# Reshaping a minibinder against an Hpt domain-containing protein

We begin with a 63-residue minibinder, modelled with two helices lying against its target, an Hpt domain-containing protein from a Planctomycetales bacterium.

The starting design: MITREILERLKAEQRKYLEEAKRNRRILEELGLPPDPSNEEGIESYEAALEFLEALYEMQARQ

The target: MKPTEDVLDREAALSAALHDPSLLSQLVGLFAGYYPGLLDDIRDAVSAQDSVQVRETVHRLKGAIGTFHSREAFQTARKLEAMAKDGELADAMLTYRQLAEQVLTLAAVLDHLVLELQSETANG

The two are predicted to dock like this:
């Protein structure tokens, strides 16, 4: 079982949202609407061996991941981006699957954090 | 809806991290030490986040 701290630094995520739980909720909501399309586009680009599209789309997802300070997902995105820059996409589908899993986990952890903070506010 | 004012504050927070990481890089350079890989990853992450925040704001505004 992987601790939440390995997926997300809670304090860093709150700091990125100016320590404002409502703003964090808004950012997480925008992220949730954003990433599924990016993951689909990356998968399609890897399947098509389109190095330029992989690189450009992964770069966008990398920015979203970086906003929430998720090191594991960011490192996997960097790896896939580097493979695309080098034109070495033979094993890219495996790296993509790892990235997709990490992004889904990140999204779930962010949702949990938002719910936790909303519960704290409602109890106040 | 994130306003332009709030967007700039979000970006300023990322820039704060970026500038701190750049100072750390300079300190190591001045000491003749190699860059810290974790610090360099941080710089890349903060730069990527700044690009994303602007893109996200523009995407939101088109809705």
């Amino acid at each position: 079982m992987k601790p939440t701290e390995d997926v997300l630094d809670r304090e860093a995520a709150l700091s990125a949202a100016l320590h404002d739980p409502s703003l964090l909720s808004q950012l997480v909501g925008l992220f949730a609407g954003y990433y599924p399309g990016l993951l689909d586009d990356i998968r399609d680009a890897v399947s098509a061996q389109d190095s330029v599209q992989v690189r450009e789309t992964v770069h966008r997802l990398k920015g979203a991941i970086g906003t929430f300070h998720s090191r594991e997902a960011f490192q996997t995105a960097r790896k896939l981006e580097a493979m695309a820059k080098d034109g070495e996409l033979a094993d890219a589908m495996l790296t993509y699957r790892q990235l997709a899993e990490q992004v889904l986990t990140l999204a779930a952890v962010l949702d949990h954090l938002v719910l936790e903070l909303q519960s704290e506010t409602a109890n106040g | 809806m994130i306003t332009r004012e709030i967007l700039e504050r979000l970006k300023a927070e990322q820039r704060k991290y970026l500038e701190e990481a750049k100072r750390n890089r300079r300190i190591l350079e001045e000491l003749g030490l190699p860059p810290d890989p974790s610090n360099e990853e941080g710089i890349e992450s903060y730069e990527a986040a700044l690009e994303f925040l602007e893109a996200l704001y523009e995407m939101q505004a088109r809705q």

The binder's opening loop and first helix covered the target's L18, L23 and L27. Its second helix ran from the target's F74 and R78, past T67, to L30 and Y34. All structures and binding effects here were computed rather than measured.

## Trial 1: A49→S

With A49→S, the binder was predicted to bind more readily. Alanine had simply rested against the target's T67. Serine kept that contact and added hydrogen bonds to T67 and its backbone, probably because it supplies a hydroxyl with little extra bulk. The replacement was carried forward.

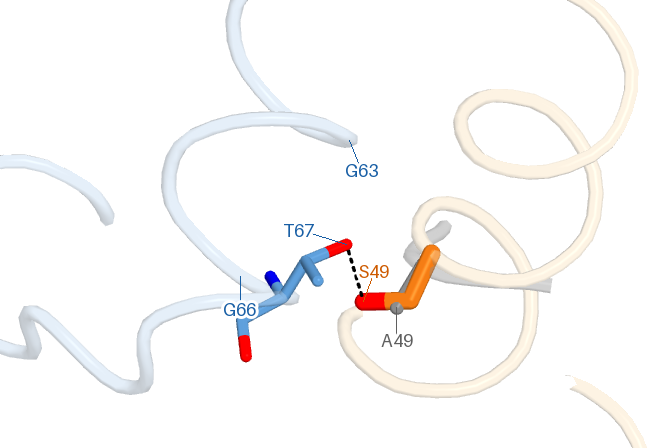
A49→S beside the target's G63, G66 and T67, with the old side chain gray, the new one orange and target residues blue. Each close-up shows one of several predicted models, with close polar atoms joined by dashes; some don't hold up in repeat predictions, and the text doesn't count them.

## Trial 2: A48→T and Q60→T

This variant was predicted to associate less readily than the best design so far. T48 only grazed the target, as alanine had, while the shorter T60 lost glutamine's contact with the target's L30. That loss may have mattered, though neither replacement was tested alone.

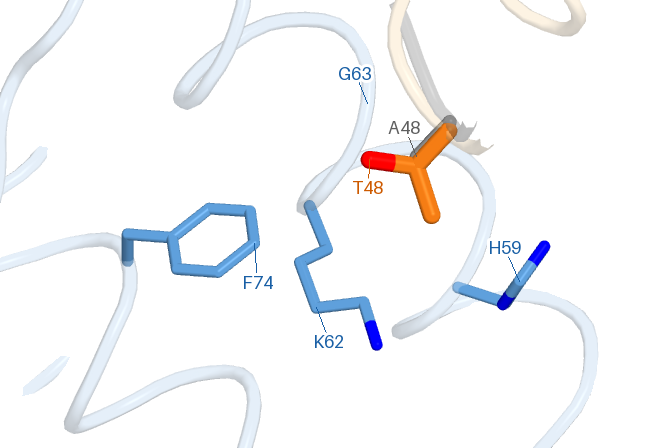
A48→T near the target's H59, K62, G63 and F74.

## Trial 3: L10→F and E44→R

It would seem that L10→F with E44→R left predicted affinity far lower. Phenylalanine retained leucine's contacts and added the target's A16. Arginine, however, gave up salt bridges to the target's K62 and R78 and put positive charge beside R78, a plausible source of repulsion.

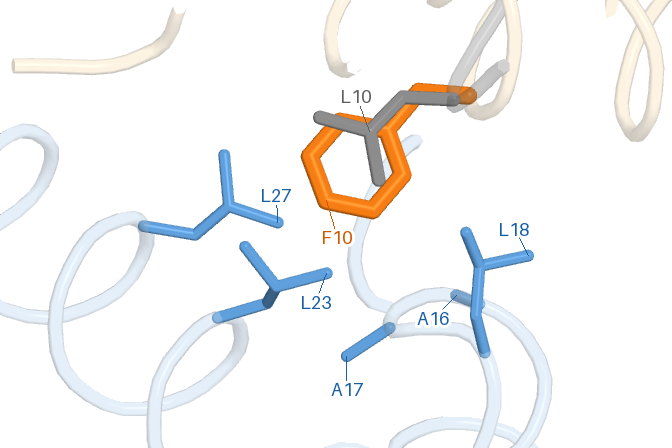
L10→F among the target's A16, A17, L18, L23 and L27.

## Trial 4: L10→M and L56→I

As a variant of the best design so far, this pair was a stronger predicted binder. Flexible methionine stayed on the target's L18, L23 and L27, and isoleucine on its L30 and Y34. The binder's F52 newly reached the target's L27 and F31, suggesting a better hydrophobic fit. Both replacements were kept.

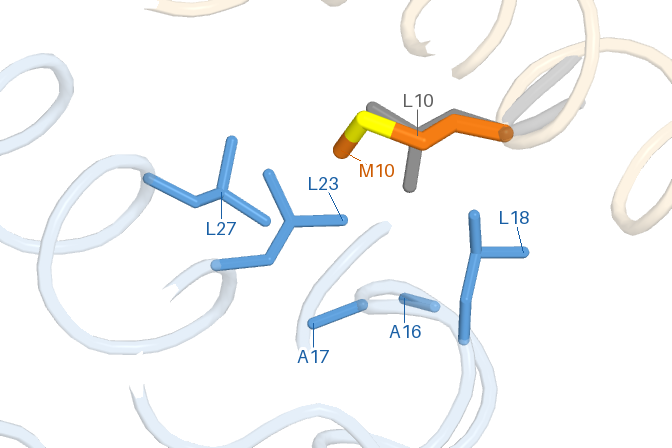
L10→M beside the target's L18, L23 and L27.

## Trial 5: I2→V and M10→D

Binding after I2→V and M10→D was tentatively predicted to fall. Valine exchanged the target's L30 for Q26, while aspartate touched only L18 of methionine's three target leucines. A short, charged side chain probably suited this oily patch poorly.

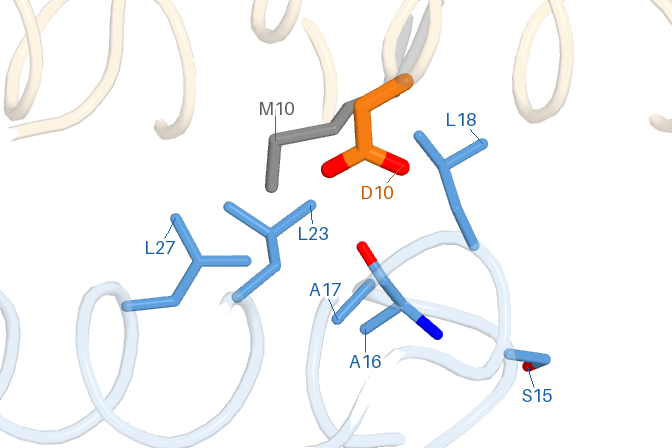
M10→D near the target's L18, L23 and L27.

## Trial 6: I6→E and M59→F

Carrying I6→E and M59→F, the binder was expected to bind more readily. Phenylalanine lay against the target's G33 and Y34, where methionine had met L30 and Y34; glycine may leave room for a flat ring. E6 still touched the target's L23, despite the like charge of nearby target D20. Both replacements went forward, their contributions unresolved.

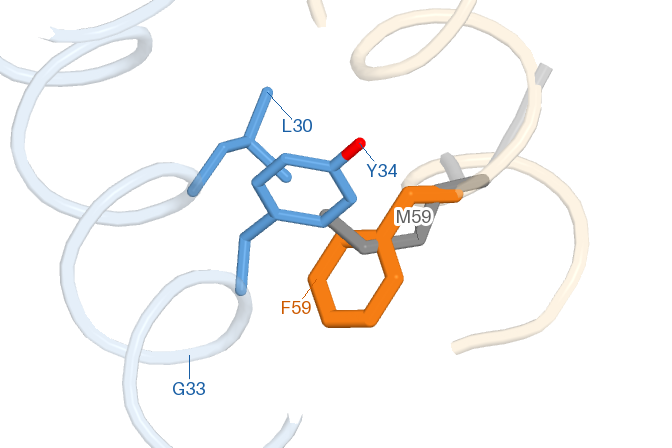
M59→F beside the target's L30, G33 and Y34.

## Trial 7: Y17→W

The Y17→W variant was modelled as associating about as readily as the best design so far. Tyrosine's hydrogen bond to the target's S15 gave way to a glancing contact, so that bond seemed dispensable. Tyrosine stayed.

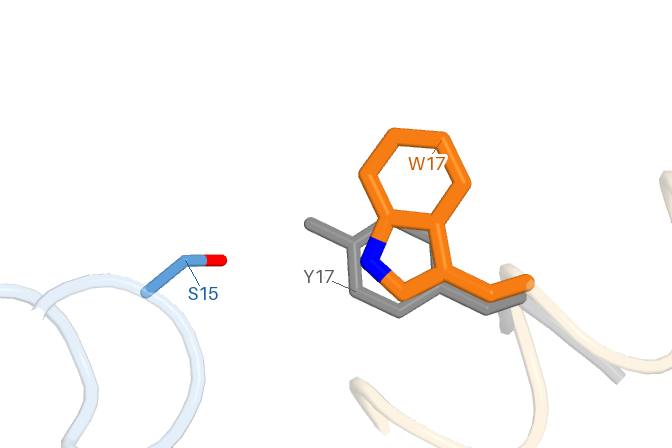
Y17→W next to the target's S15.

## Trial 8: R9→V and M10→Y

Together, R9→V and M10→Y appeared to leave computed affinity much lower. Valine still touched the target's L18, whereas tyrosine left L18 and picked up A16, A17 and L27. A rigid ring may have fitted badly, although losing the binder's arginine could also have contributed.

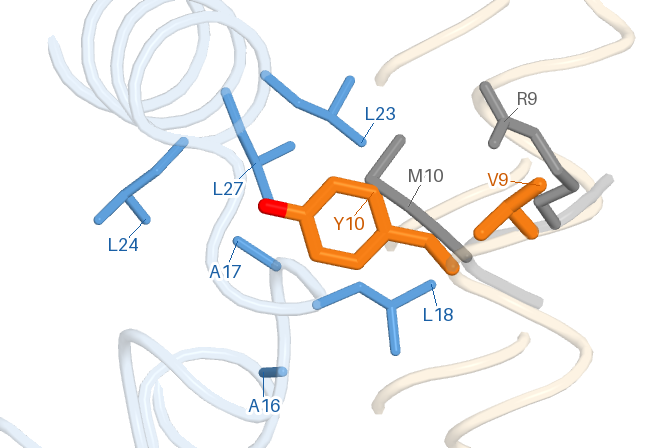
R9→V and M10→Y near the target's A16, A17, L18, L23 and L27.

## Trial 9: E41→M and A61→Q

This pair made an about equally effective binder in the predictions. Methionine surrendered glutamate's hydrogen bond to the target's Q75 and salt bridge to R78, but nestled against both, plus R71 and F74, perhaps compensating. Binder position 61 made no lasting contact either way. Neither replacement was kept.

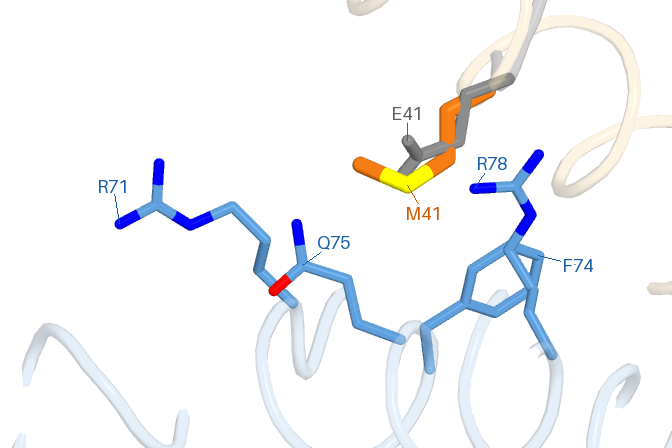
E41→M among the target's R71, F74, Q75 and R78.

## Trial 10: S38→D

Predicted binding after S38→D looked essentially unchanged. Serine had no regular partner, while aspartate formed a salt bridge with the target's R71. Such pairs can gain little when water competes for the charges, which may have applied here. Serine remained.

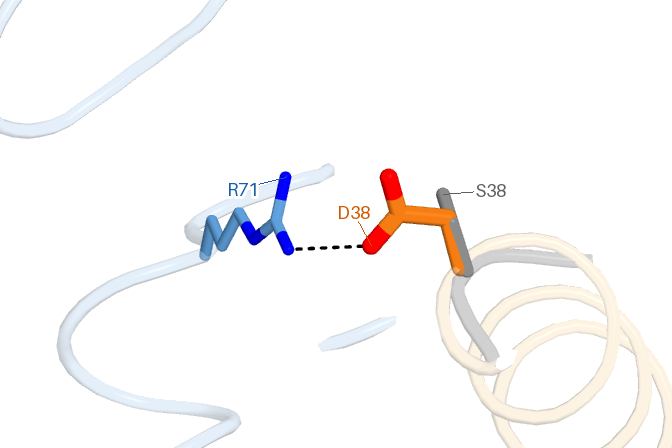
S38→D beside the target's R71.

## Trial 11: E6→Q and I56→L

With E6→Q and I56→L, the binder was predicted to bind less readily. Glutamine removed the like charge near the target's D20, and leucine added the target's L27 to L30 and Y34. Both sound helpful, so the contacts did not explain this result.

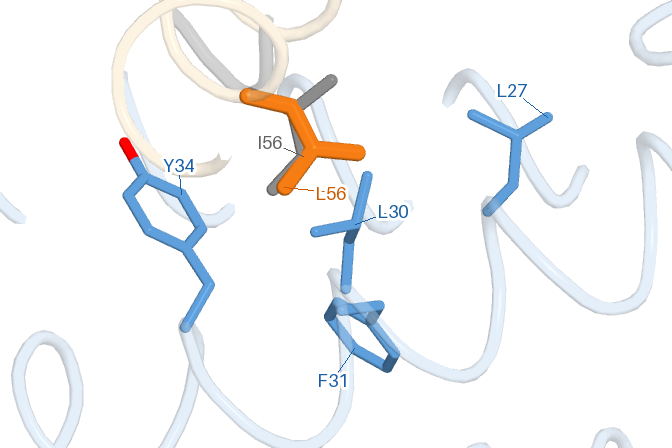
I56→L near the target's L27, L30, F31 and Y34.

## Trial 12: Q14→F and Y17→W

This variant was computed to associate more readily than the best design so far. Glutamine had only brushed the target's A16; phenylalanine settled against both A16 and T67. W17 leaned on the target's S15, and the binder's S49 regained a hydrogen bond to the T67 backbone, lost in trial 4. Since Y17→W alone had changed little, F14 probably drove the gain, possibly with tryptophan's help. Both were kept.

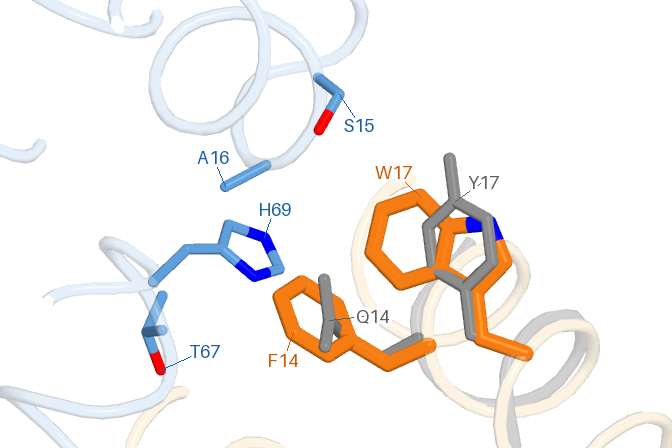
Q14→F and Y17→W beside the target's S15, A16, T67 and H69.

## Trial 13: I2→K and E41→R

It would seem that I2→K with E41→R left modelled affinity far lower. Lysine lost isoleucine's hold on the target's L23 and L27, and arginine lost glutamate's contacts with the target's F74 and Q75. The whole binder shifted. Positive charge was plausibly unwelcome at both sites, one hydrophobic and the other flanked by arginines.

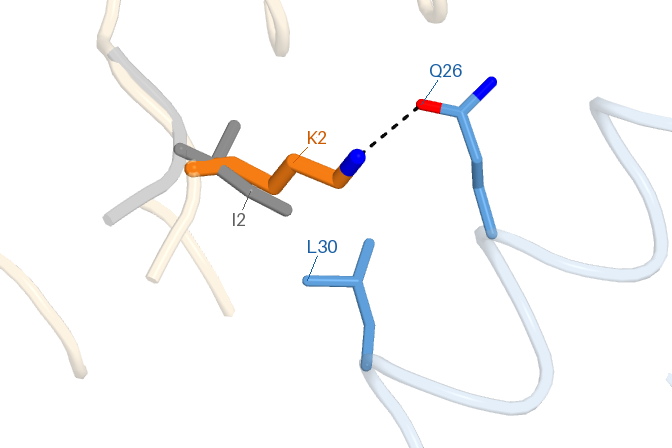
I2→K near the target's Q26 and L30, with the old binder laid onto the new pose.

## Trial 14: A48→V and E51→P

Against the best design so far, this pair was a weaker predicted binder. Valine made firmer contact than alanine, reaching the target's K62, G63 and F74. Proline, though, removed the hydrogen bond to the target's H59 and may have strained the binder's helix.

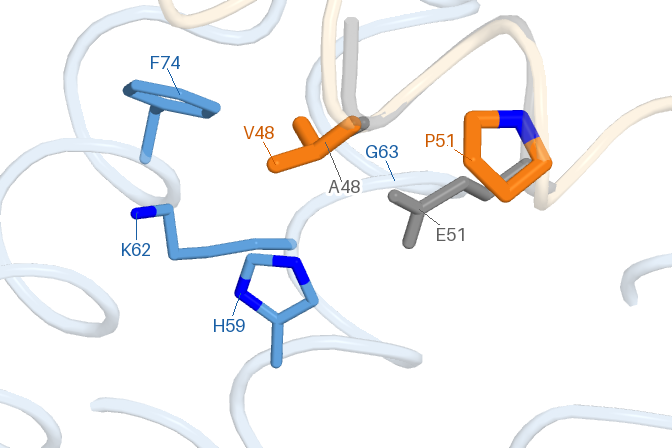
A48→V and E51→P near the target's H59, K62, G63 and F74.

## Trial 15: E13→K and I56→P

Binding after E13→K and I56→P was tentatively predicted to fall sharply. Before, E13 had skimmed the target's L18, and I56 had rested on its L30 and Y34. The variant could not be placed reliably, leaving its contacts unknown. Proline, which cannot donate a backbone hydrogen bond, may have disrupted the second helix.

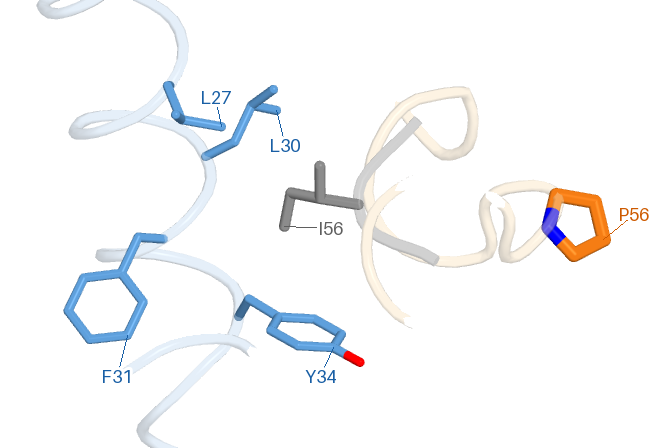
I56→P near the target's L27, L30, F31 and Y34, with the variant laid onto the earlier design's pose.

## Trial 16: M1→Y

Given M1→Y, the binder was expected to bind much as before. Both residues made a backbone hydrogen bond to the target's Q26, which presumably asked little of the side chain. Methionine was retained.

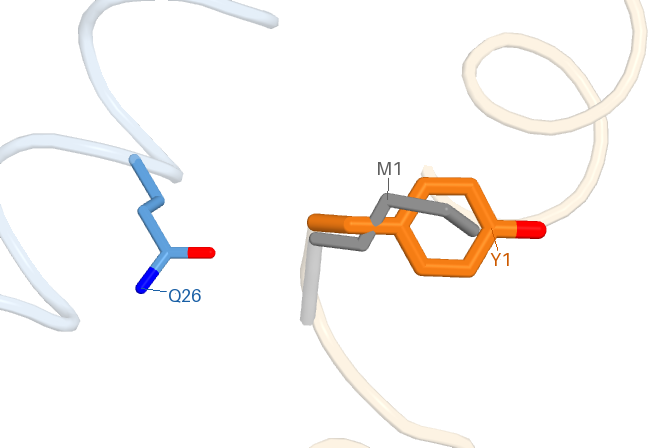
M1→Y beside the target's Q26.

## Trial 17: A48→S

The A48→S variant was predicted to associate about as readily as the best design so far. Like alanine, serine hardly reached the target's H59, K62 and G63, and it merely brushed F74. Its hydroxyl apparently found no partner, and alanine stayed.

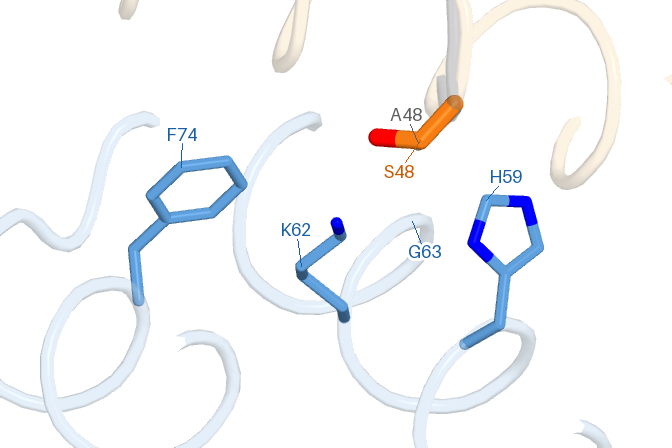
A48→S near the target's H59, K62, G63 and F74.

## Trial 18: E41→Y and F52→L

These replacements appeared to leave predicted affinity far lower. Tyrosine traded the hydrogen bond with the target's Q75 for contact with R71. Leucine retained the target's Y34, G63, A64 and T67 as partners, but may have covered them less fully than phenylalanine's broad ring. Either change could have been responsible.

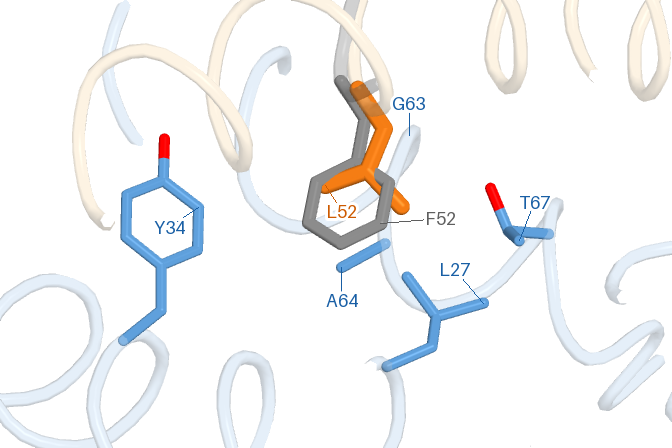
F52→L among the target's Y34, G63, A64 and T67.

## Trial 19: E51→A and Q60→D

Computed binding after E51→A and Q60→D looked greatly reduced. Alanine lost the hydrogen bond to the target's H59. Aspartate still touched the target's L30, but brought a charge against that hydrophobic side chain. Both changes may have carried a cost.

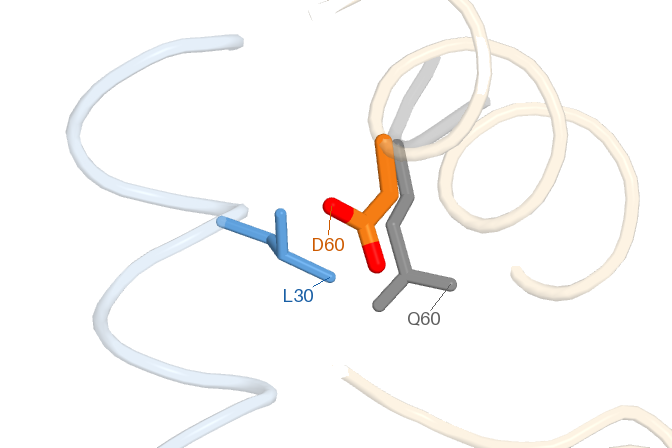
Q60→D beside the target's L30.

## The design with I6→E, L10→M, Q14→F, Y17→W, A49→S, L56→I and M59→F

The best design overall came from trial 12. It had a confidently modelled interface and was predicted to bind far better than the start.

Its sequence: MITREELERMKAEFRKWLEEAKRNRRILEELGLPPDPSNEEGIESYEASLEFLEAIYEFQARQ

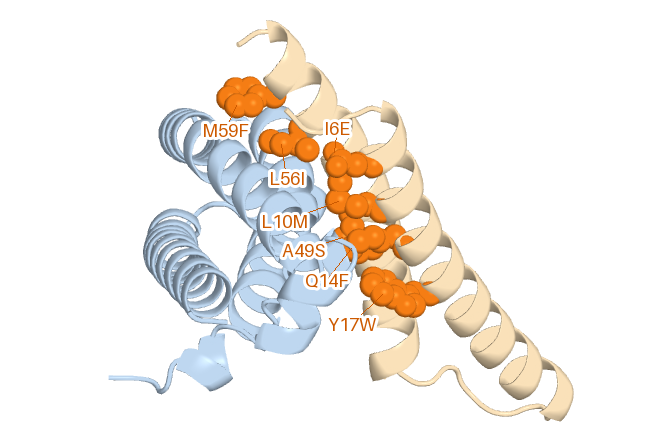
The final complex, with the target pale blue, the binder pale orange and side chains that differ from the start as orange spheres.

So what did this target want? The predictions favored hydrophobic cover for its leucines, from the binder's I2, flexible M10 and branched I56. They favored aromatic rings beside small target residues: binder F14 on A16, F52 on G63 and A64, and F59 on G33. Among polar contacts, the clearest preference was a small hydroxyl at binder position 49, facing the target's T67. The favored designs also kept binder E44 by the target's K62 and R78, E51 by its H59, and neutral Q60 on its L30. Binder positions 1, 38 and 61 tolerated the replacements tried.

The predictions disfavored variants with rings or aspartate at binder position 10, positive charge at 2, 41 or 44, leucine at 52, shorter side chains at 51 or 60, or proline in the second helix. Those warnings all came from paired replacements, so each remains an inference.